Interviewer: How does a small helical binder grip a surface where positive side chains lie beside a histidine and flat patches of glycine and alanine? That is the problem at this site on a DUF3489 domain-containing protein from Hyphomicrobiales.

The target is: MRSVESKAERVAAAKTPVKVDEPRAERVTKQERVLTLLSRTDGASIEEMMQATDWQQHSVRGFLAGTVKRKLGFLLTSLKLDDGVRRYRIETRRAR

The starting minibinder is: SPMAEMRRHMQIAREHPGEAVKMLDKMYDIIEDNPGLDLRAVVRELERKIASATAPESRGALQFQKNYVELYIP

Backbone model:
């Protein structure tokens, strides 16, 4: 198990209260929740994805760009609604 | 212009490193709202500000912003 003493990024995190990283199983569950929200017909806003994961906004946006779009290869689309809120959706192209 | 707003958020993060996350959130909104924005130019501006920053915390804040903006470049 990696603790706070093993990474250079741990030093940057030490500017805030030190915490053990999220357990892998919990992180996977949060990622699955986001993918489920994105799969809905109406998709999800950034705020909804933050609430489902307890992640900060930049972490949600990083997950969308770095994992959902780049690593997992989903087609990620978005639309800004009349109220100014942007909603994100994925299309699944590799059903197995 | 979108680039002028990007520069303002970078400058605030350089002057006030504790604001870097909030400023990045605003920068992301600009990126999403302006598909024609040249993200490589945004990264170059961040690099210029890093090179001229004298405080380690300012360089760190700008590097943090650069890393997250780069995720949007294919």
């Amino acid at each position: 198990m990696r603790s706070v003493e093993s990474k250079a990024e741990r030093v940057a995190a030490a500017k805030t209260p030190v915490k053990v990283d999220e357990p892998r199983a919990e992180r996977v569950t949060k990622q699955e929740r986001v993918l489920t929200l994105l799969s809905r017909t109406d998709g999800a806003s950034i705020e909804e994805m933050m609430q489902a994961t307890d992640w900060q906004q930049h972490s949600v946006r990083g997950f969308l760009a770095g994992t959902v779009k780049r690593k997992l290869g989903f087609l990620l689309t978005s639309l800004k609604l009349d109220d100014g809120v942007r909603r994100y959706r994925i299309e699944t192209r590799r059903a197995r | 212009s979108p680039m002028a707003e990007m520069r303002r958020h970078m400058q605030i993060a350089r002057e006030h490193p504790g604001e870097a996350v909030k400023m990045l959130d605003k920068m992301y909104d600009i990126i999403e709202d302006n598909p024609g924005l040249d993200l490589r130019a945004v990264v170059r501006e961040l690099e210029r500000k890093i090179a001229s920053a004298t405080a380690p915390e300012s360089r760190g804040a700008l590097q943090f912003q650069k890393n997250y903006v780069e995720l949007y470049i294919p």

Designer: Every structure and binding verdict here comes from computation, not measurement. The binder's helix 2 faces the target's Q57, H58 and R61, and reaches K80, R86 and Y88 on its strands. Helix 4 lies along the target's helical H58, G62 and A65.

Interviewer: The first trial is L24V+Y68M. The binder's L24, in helix 2, grazes H58, while Y68, in helix 4, rests on H58 and G62.

Designer: The pair is predicted to impair binding severely. V24 has no stable contact, and M68 only brushes those target residues. Thinner cover around H58 may be responsible, but either substitution could cause it.

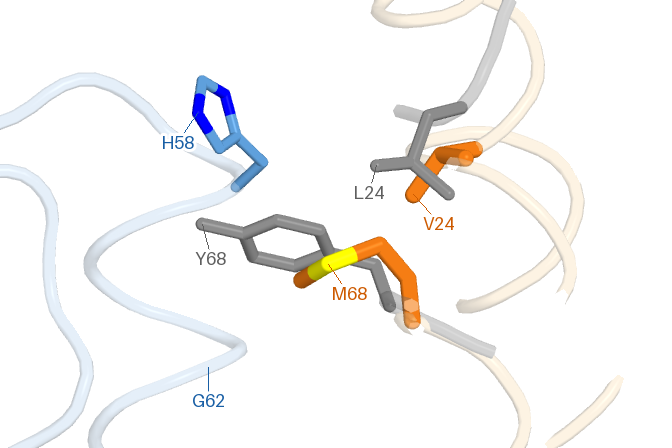
L24V+Y68M beside target H58 and G62, with old side chains gray, new ones orange and target residues blue. Throughout, dashed lines are the polar contacts of just the one model drawn; only those that persist from model to model count as bonds in the text.

Interviewer: What about L71I+Y72F? Binder L71 touches G62 and hydrogen-bonds through its backbone to target R70; Y72 lies on A65.

Designer: It is far inferior by the score. The pose shifts, putting I71 on G62 and A65, and F72 on R61 and A65. New polar contacts form, but binder V21 and Y28 leave H58, and D33 loses its salt bridge to K80. Those losses may outweigh the gains.

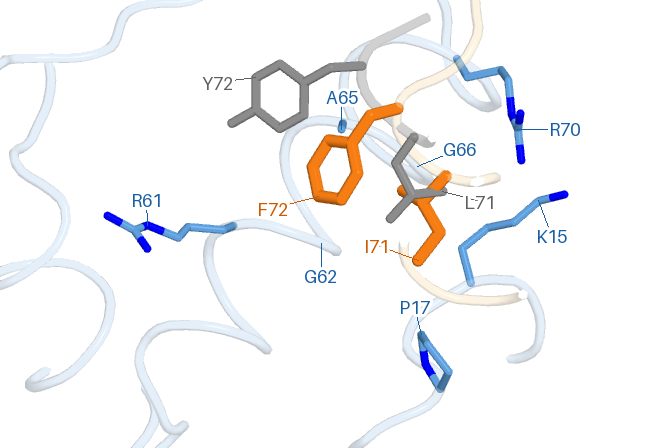
L71I+Y72F near target G62, A65 and R70.

Interviewer: Next is D25N+Y68H. Binder D25 sits against Q57, and Y68 against H58 and G62.

Designer: This is predicted to improve binding and becomes the incumbent, the design to beat. N25 keeps Q57 and hydrogen-bonds to the backbone of H58, while H68 touches H58 and target P17. Binder L71 gains G66, though it and I73 lose their bonds to R70. An amide can donate a hydrogen bond where a carboxylate cannot, which may help, but the substitutions arrive together.

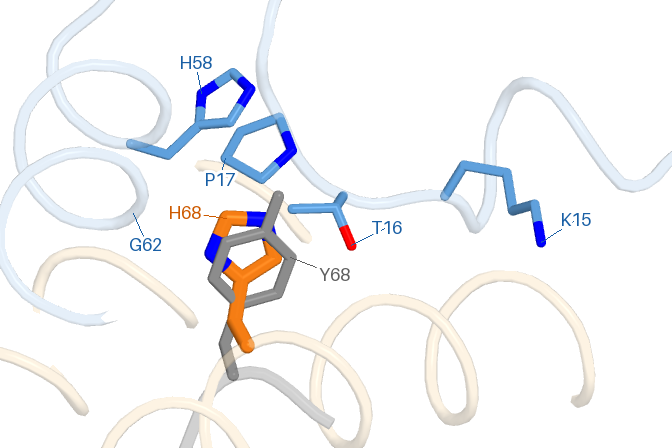
Y68H near target P17, H58 and G62.

Interviewer: And R14A, in the binder's helix 1? That arginine has no stable target contact.

Designer: Predicted binding is essentially unchanged, so the incumbent stays. Alanine makes no lasting contact either, and H68 slips off P17. The position seems peripheral.

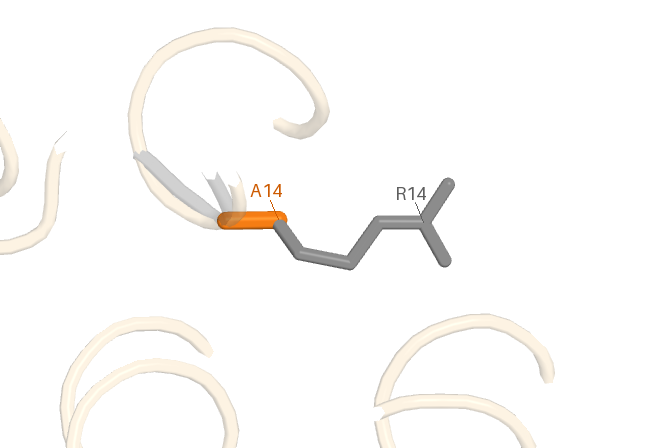
R14A, with no target residue near enough to draw.

Interviewer: In helix 4, F64 touches the target's A14 and H58, and L71 covers G62 and G66. What does F64N+L71V do?

Designer: It is predicted to diminish binding. N64 loses contact and V71 only skims the target. In a shifted pose, binder D29 pairs with K80 and R86, while V21 and N25 lose their partners. Smaller side chains probably leave the helical patch poorly covered.

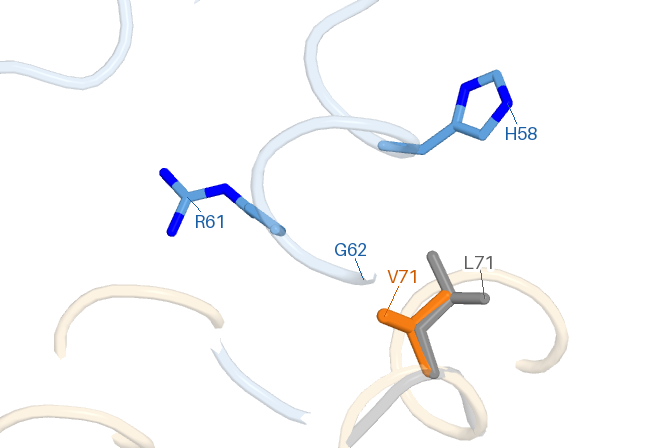
L71V near target H58, R61 and G62, with the old binder overlaid on the new pose.

Interviewer: Consider E32D+L71I. Binder E32 forms salt bridges with R61 and R86 and a hydrogen bond with Y88; L71 still covers the two glycines.

Designer: By the score, that is much inferior. D32 keeps most contacts but loses the R86 salt bridge, and I71 moves to A65. Backbone bonds to R70 return, yet V21 and N25 let go of H58. Aspartate may be too short to span both arginines, though isoleucine could also contribute.

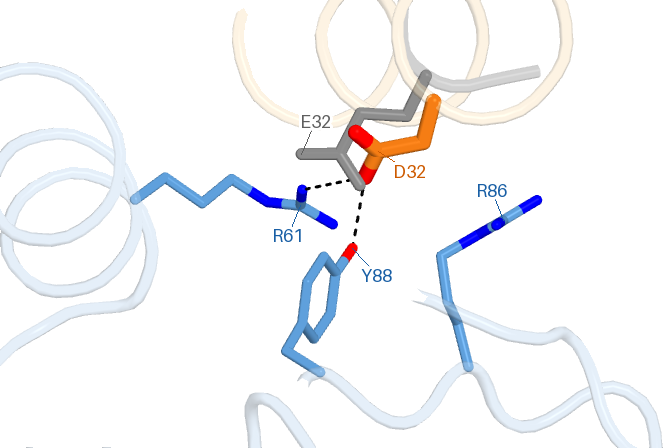
E32D beside target R61, R86 and Y88.

Interviewer: How does A41E+H68Y fare? Binder A41, in helix 3, has no steady partner, and H68 touches P17 and H58.

Designer: It is predicted to boost binding, and both substitutions carry forward. Y68 again covers H58 and G62, and the backbone of binder E70 bonds to target R70. E41 makes no lasting contact. A broad ring plausibly suits the surface glycine leaves open, but a distant charge effect from E41 is also possible.

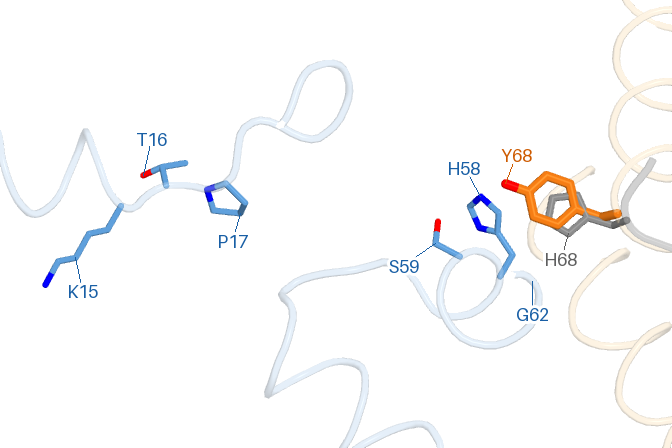
H68Y near target P17, H58 and G62.

Interviewer: Now L24Y+F64S, at two binder residues that both lean on H58.

Designer: That is predicted to impair binding greatly. Neither replacement holds a contact, and the pose shifts: D29 pairs with K80 and R86 as V21 and N25 disengage. This resembles the F64N pair, suggesting that phenylalanine helps seat the binder.

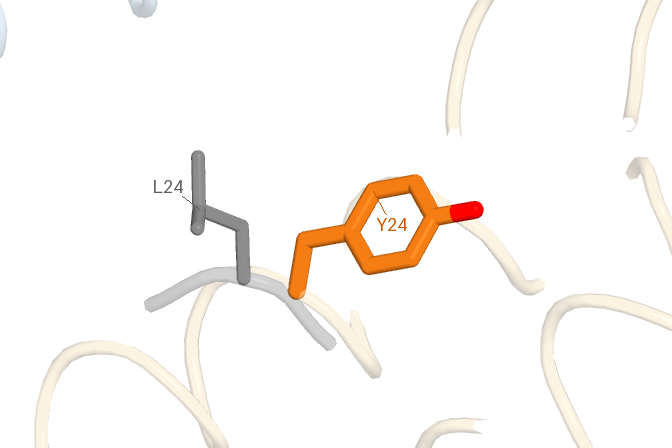
L24Y, with the old binder overlaid on the new pose and no target residue near enough to draw.

Interviewer: What about N25A alone? The binder's asparagine touches Q57 and bonds to the H58 backbone.

Designer: It is far inferior by the score, and no reliable pose emerges. Alanine lacks the polar group that both aspartate and asparagine offer here, which may explain the loss.

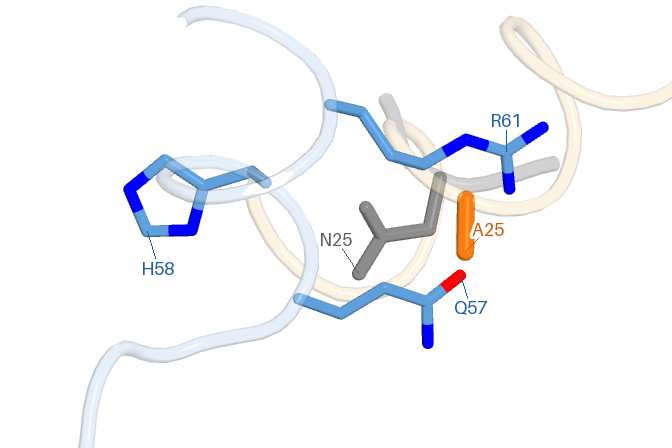
N25A modelled on the earlier pose, beside target Q57, H58 and R61.

Interviewer: Then comes Y28L, in helix 2, where the tyrosine lies against target R61.

Designer: Leucine is predicted to improve binding and joins the incumbent. It still packs against R61, while N25 trades its bond to H58 for a backbone hydrogen bond with R61. A smaller hydrophobic group may fit better along the arginine's carbon chain.

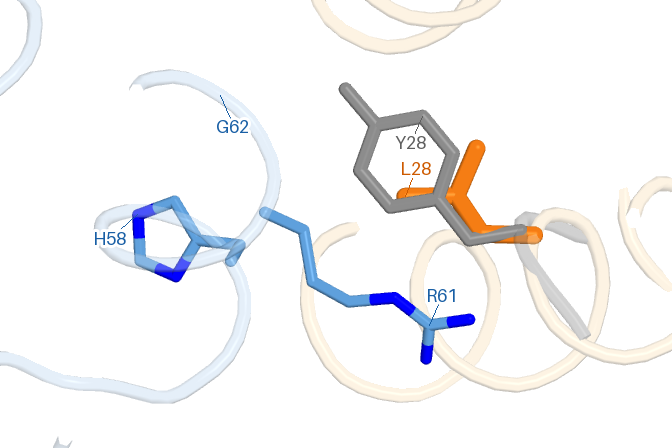
Y28L beside target H58, R61 and G62.

Interviewer: N25Q+D29E lengthens two binder side chains. N25 contacts Q57 and R61, and D29 forms a salt bridge with R61.

Designer: The pair is predicted to diminish binding sharply, and its placement is uncertain. Amide and acid both survive, so extra length is the likely problem, at either position or both.

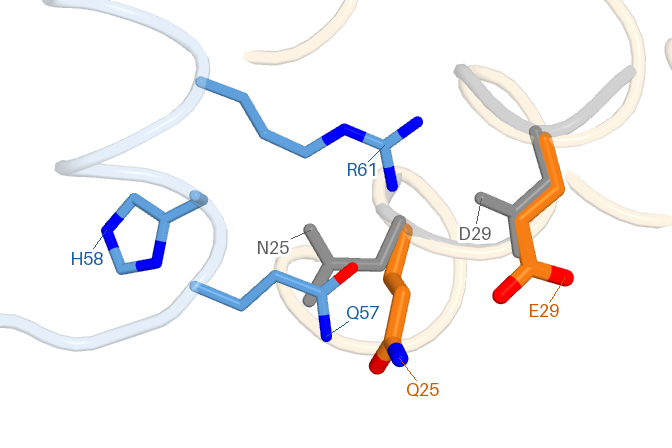
N25Q+D29E modelled on the earlier pose, beside target Q57, H58 and R61.

Interviewer: And E32Y, replacing the binder glutamate that links R61, R86 and Y88?

Designer: It is inferior by the score. Tyrosine still packs against R86 and Y88, but both salt bridges and the Y88 hydrogen bond disappear, as does the bond from N25 to R61. Packing apparently replaces only part of what the carboxylate supplies.

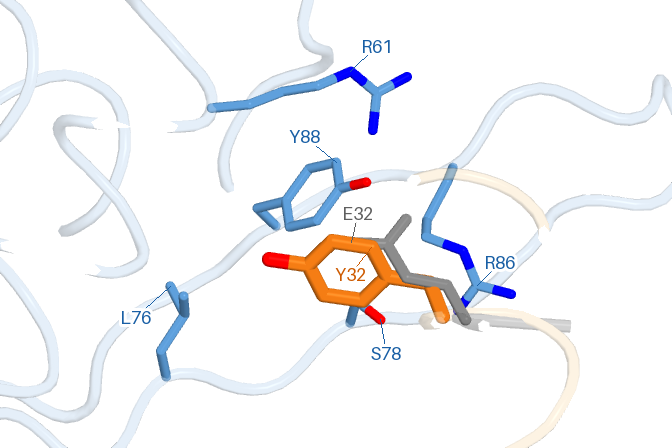
E32Y near target R61, R86 and Y88.

Interviewer: What happens with I73D? This binder loop residue bonds through its backbone to target R70.

Designer: The score shows no real change, and isoleucine stays. D73 merely grazes R70, so placing an acid near an arginine does not guarantee a salt bridge.

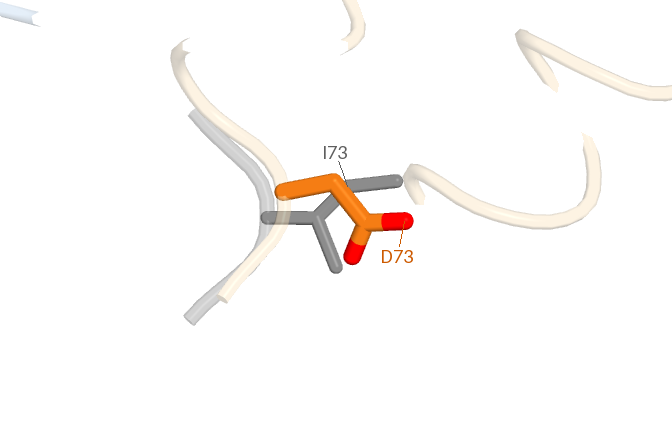
I73D, with no target residue near enough to draw.

Interviewer: E32Q keeps the shape of the residue bridging R61 and R86, but removes its charge.

Designer: It is predicted to impair binding drastically, with no trustworthy pose. Charge probably matters between these arginines. The contacts do not explain why tyrosine, also neutral, suffers less.

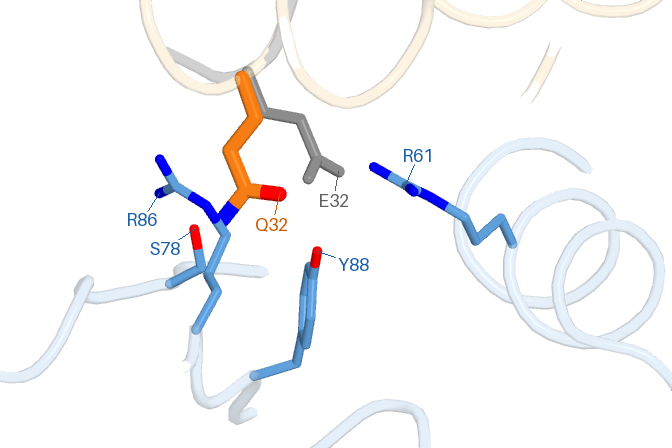
E32Q modelled on the earlier pose, near target R61, R86 and Y88.

Interviewer: And D33E? The binder's aspartate forms salt bridges with K80 and R86.

Designer: The score rates it far inferior, and no convincing complex results. Since the charge is retained, the extra methylene probably misplaces the carboxylate.

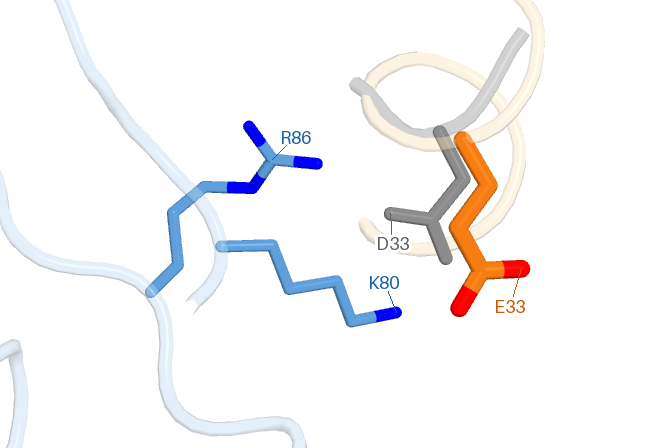
D33E modelled on the earlier pose, beside target K80 and R86.

Interviewer: Take N25A+D29V, at the binder residues that engage Q57 and R61.

Designer: This is predicted to diminish binding heavily, leaving the pose unresolved. Valine cannot form a salt bridge, but N25A alone already has a similar effect, so valine's share is unknown.

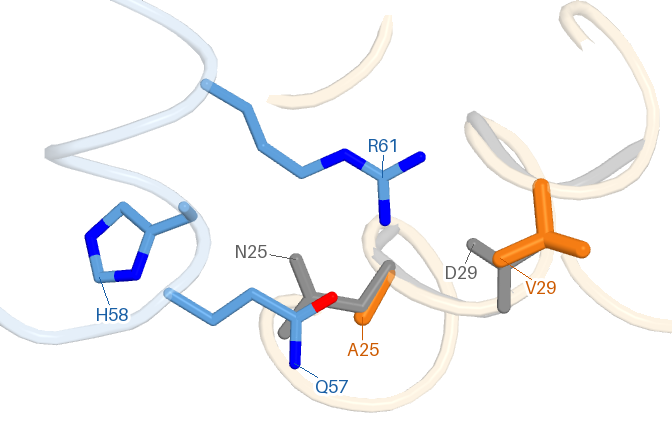
N25A+D29V modelled on the earlier pose, beside target Q57, H58 and R61.

Interviewer: What of E32D+Y72E? Binder E32 bridges both arginines, and Y72 covers A65.

Designer: The pair is greatly inferior by the score. The binder adopts another pose, with D32 pairing only with R86 and E72 hydrogen-bonding to target S78. Shorter reach and lost cover over A65 could each contribute.

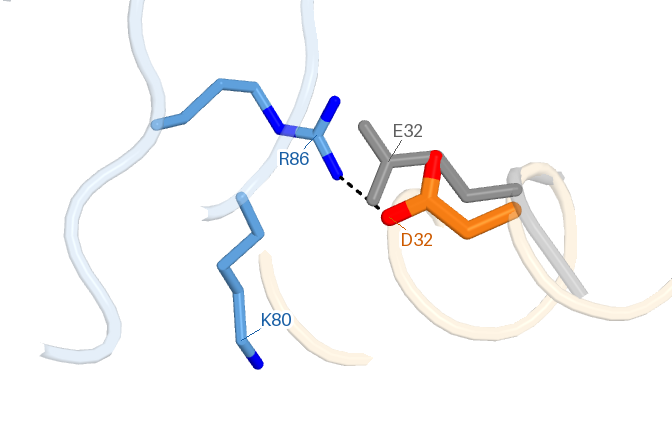
E32D near target K80 and R86, with the old binder overlaid on the new pose.

Interviewer: Which design comes out best?

Designer: The one carrying D25N+Y28L+A41E, with Y68 restored. It is far superior to the start by the score, and its predicted interface is confident.

Its sequence is: SPMAEMRRHMQIAREHPGEAVKMLNKMLDIIEDNPGLDLREVVRELERKIASATAPESRGALQFQKNYVELYIP

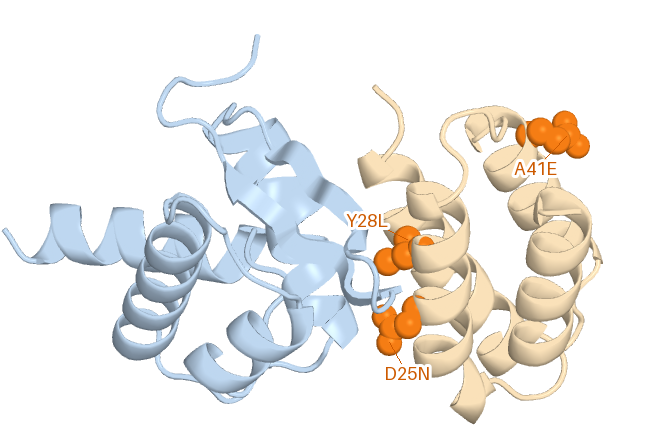
The final complex, with the target pale blue, the binder pale orange and side chains differing from the start as orange spheres.

Interviewer: So what does this target want from a binder?

Designer: The predictions favor acids of the right length on helix 2: D29 facing R61, E32 spanning R61 and R86, and D33 meeting K80 and R86. Beside them, they prefer a short polar residue at binder position 25, here asparagine, and leucine at 28.

They also favor hydrophobic cover from binder V21, L24, F64 and Y68 around H58, and from L71 and Y72 over G66 and A65, although the evidence there comes from contacts and paired substitutions. Binder positions 14 and 73 look tolerant. The changes to avoid, on these predictions, are neutralizing E32, lengthening D33 and trimming N25 to alanine; shortening E32 or shrinking the hydrophobic residues of helix 4 also looks risky.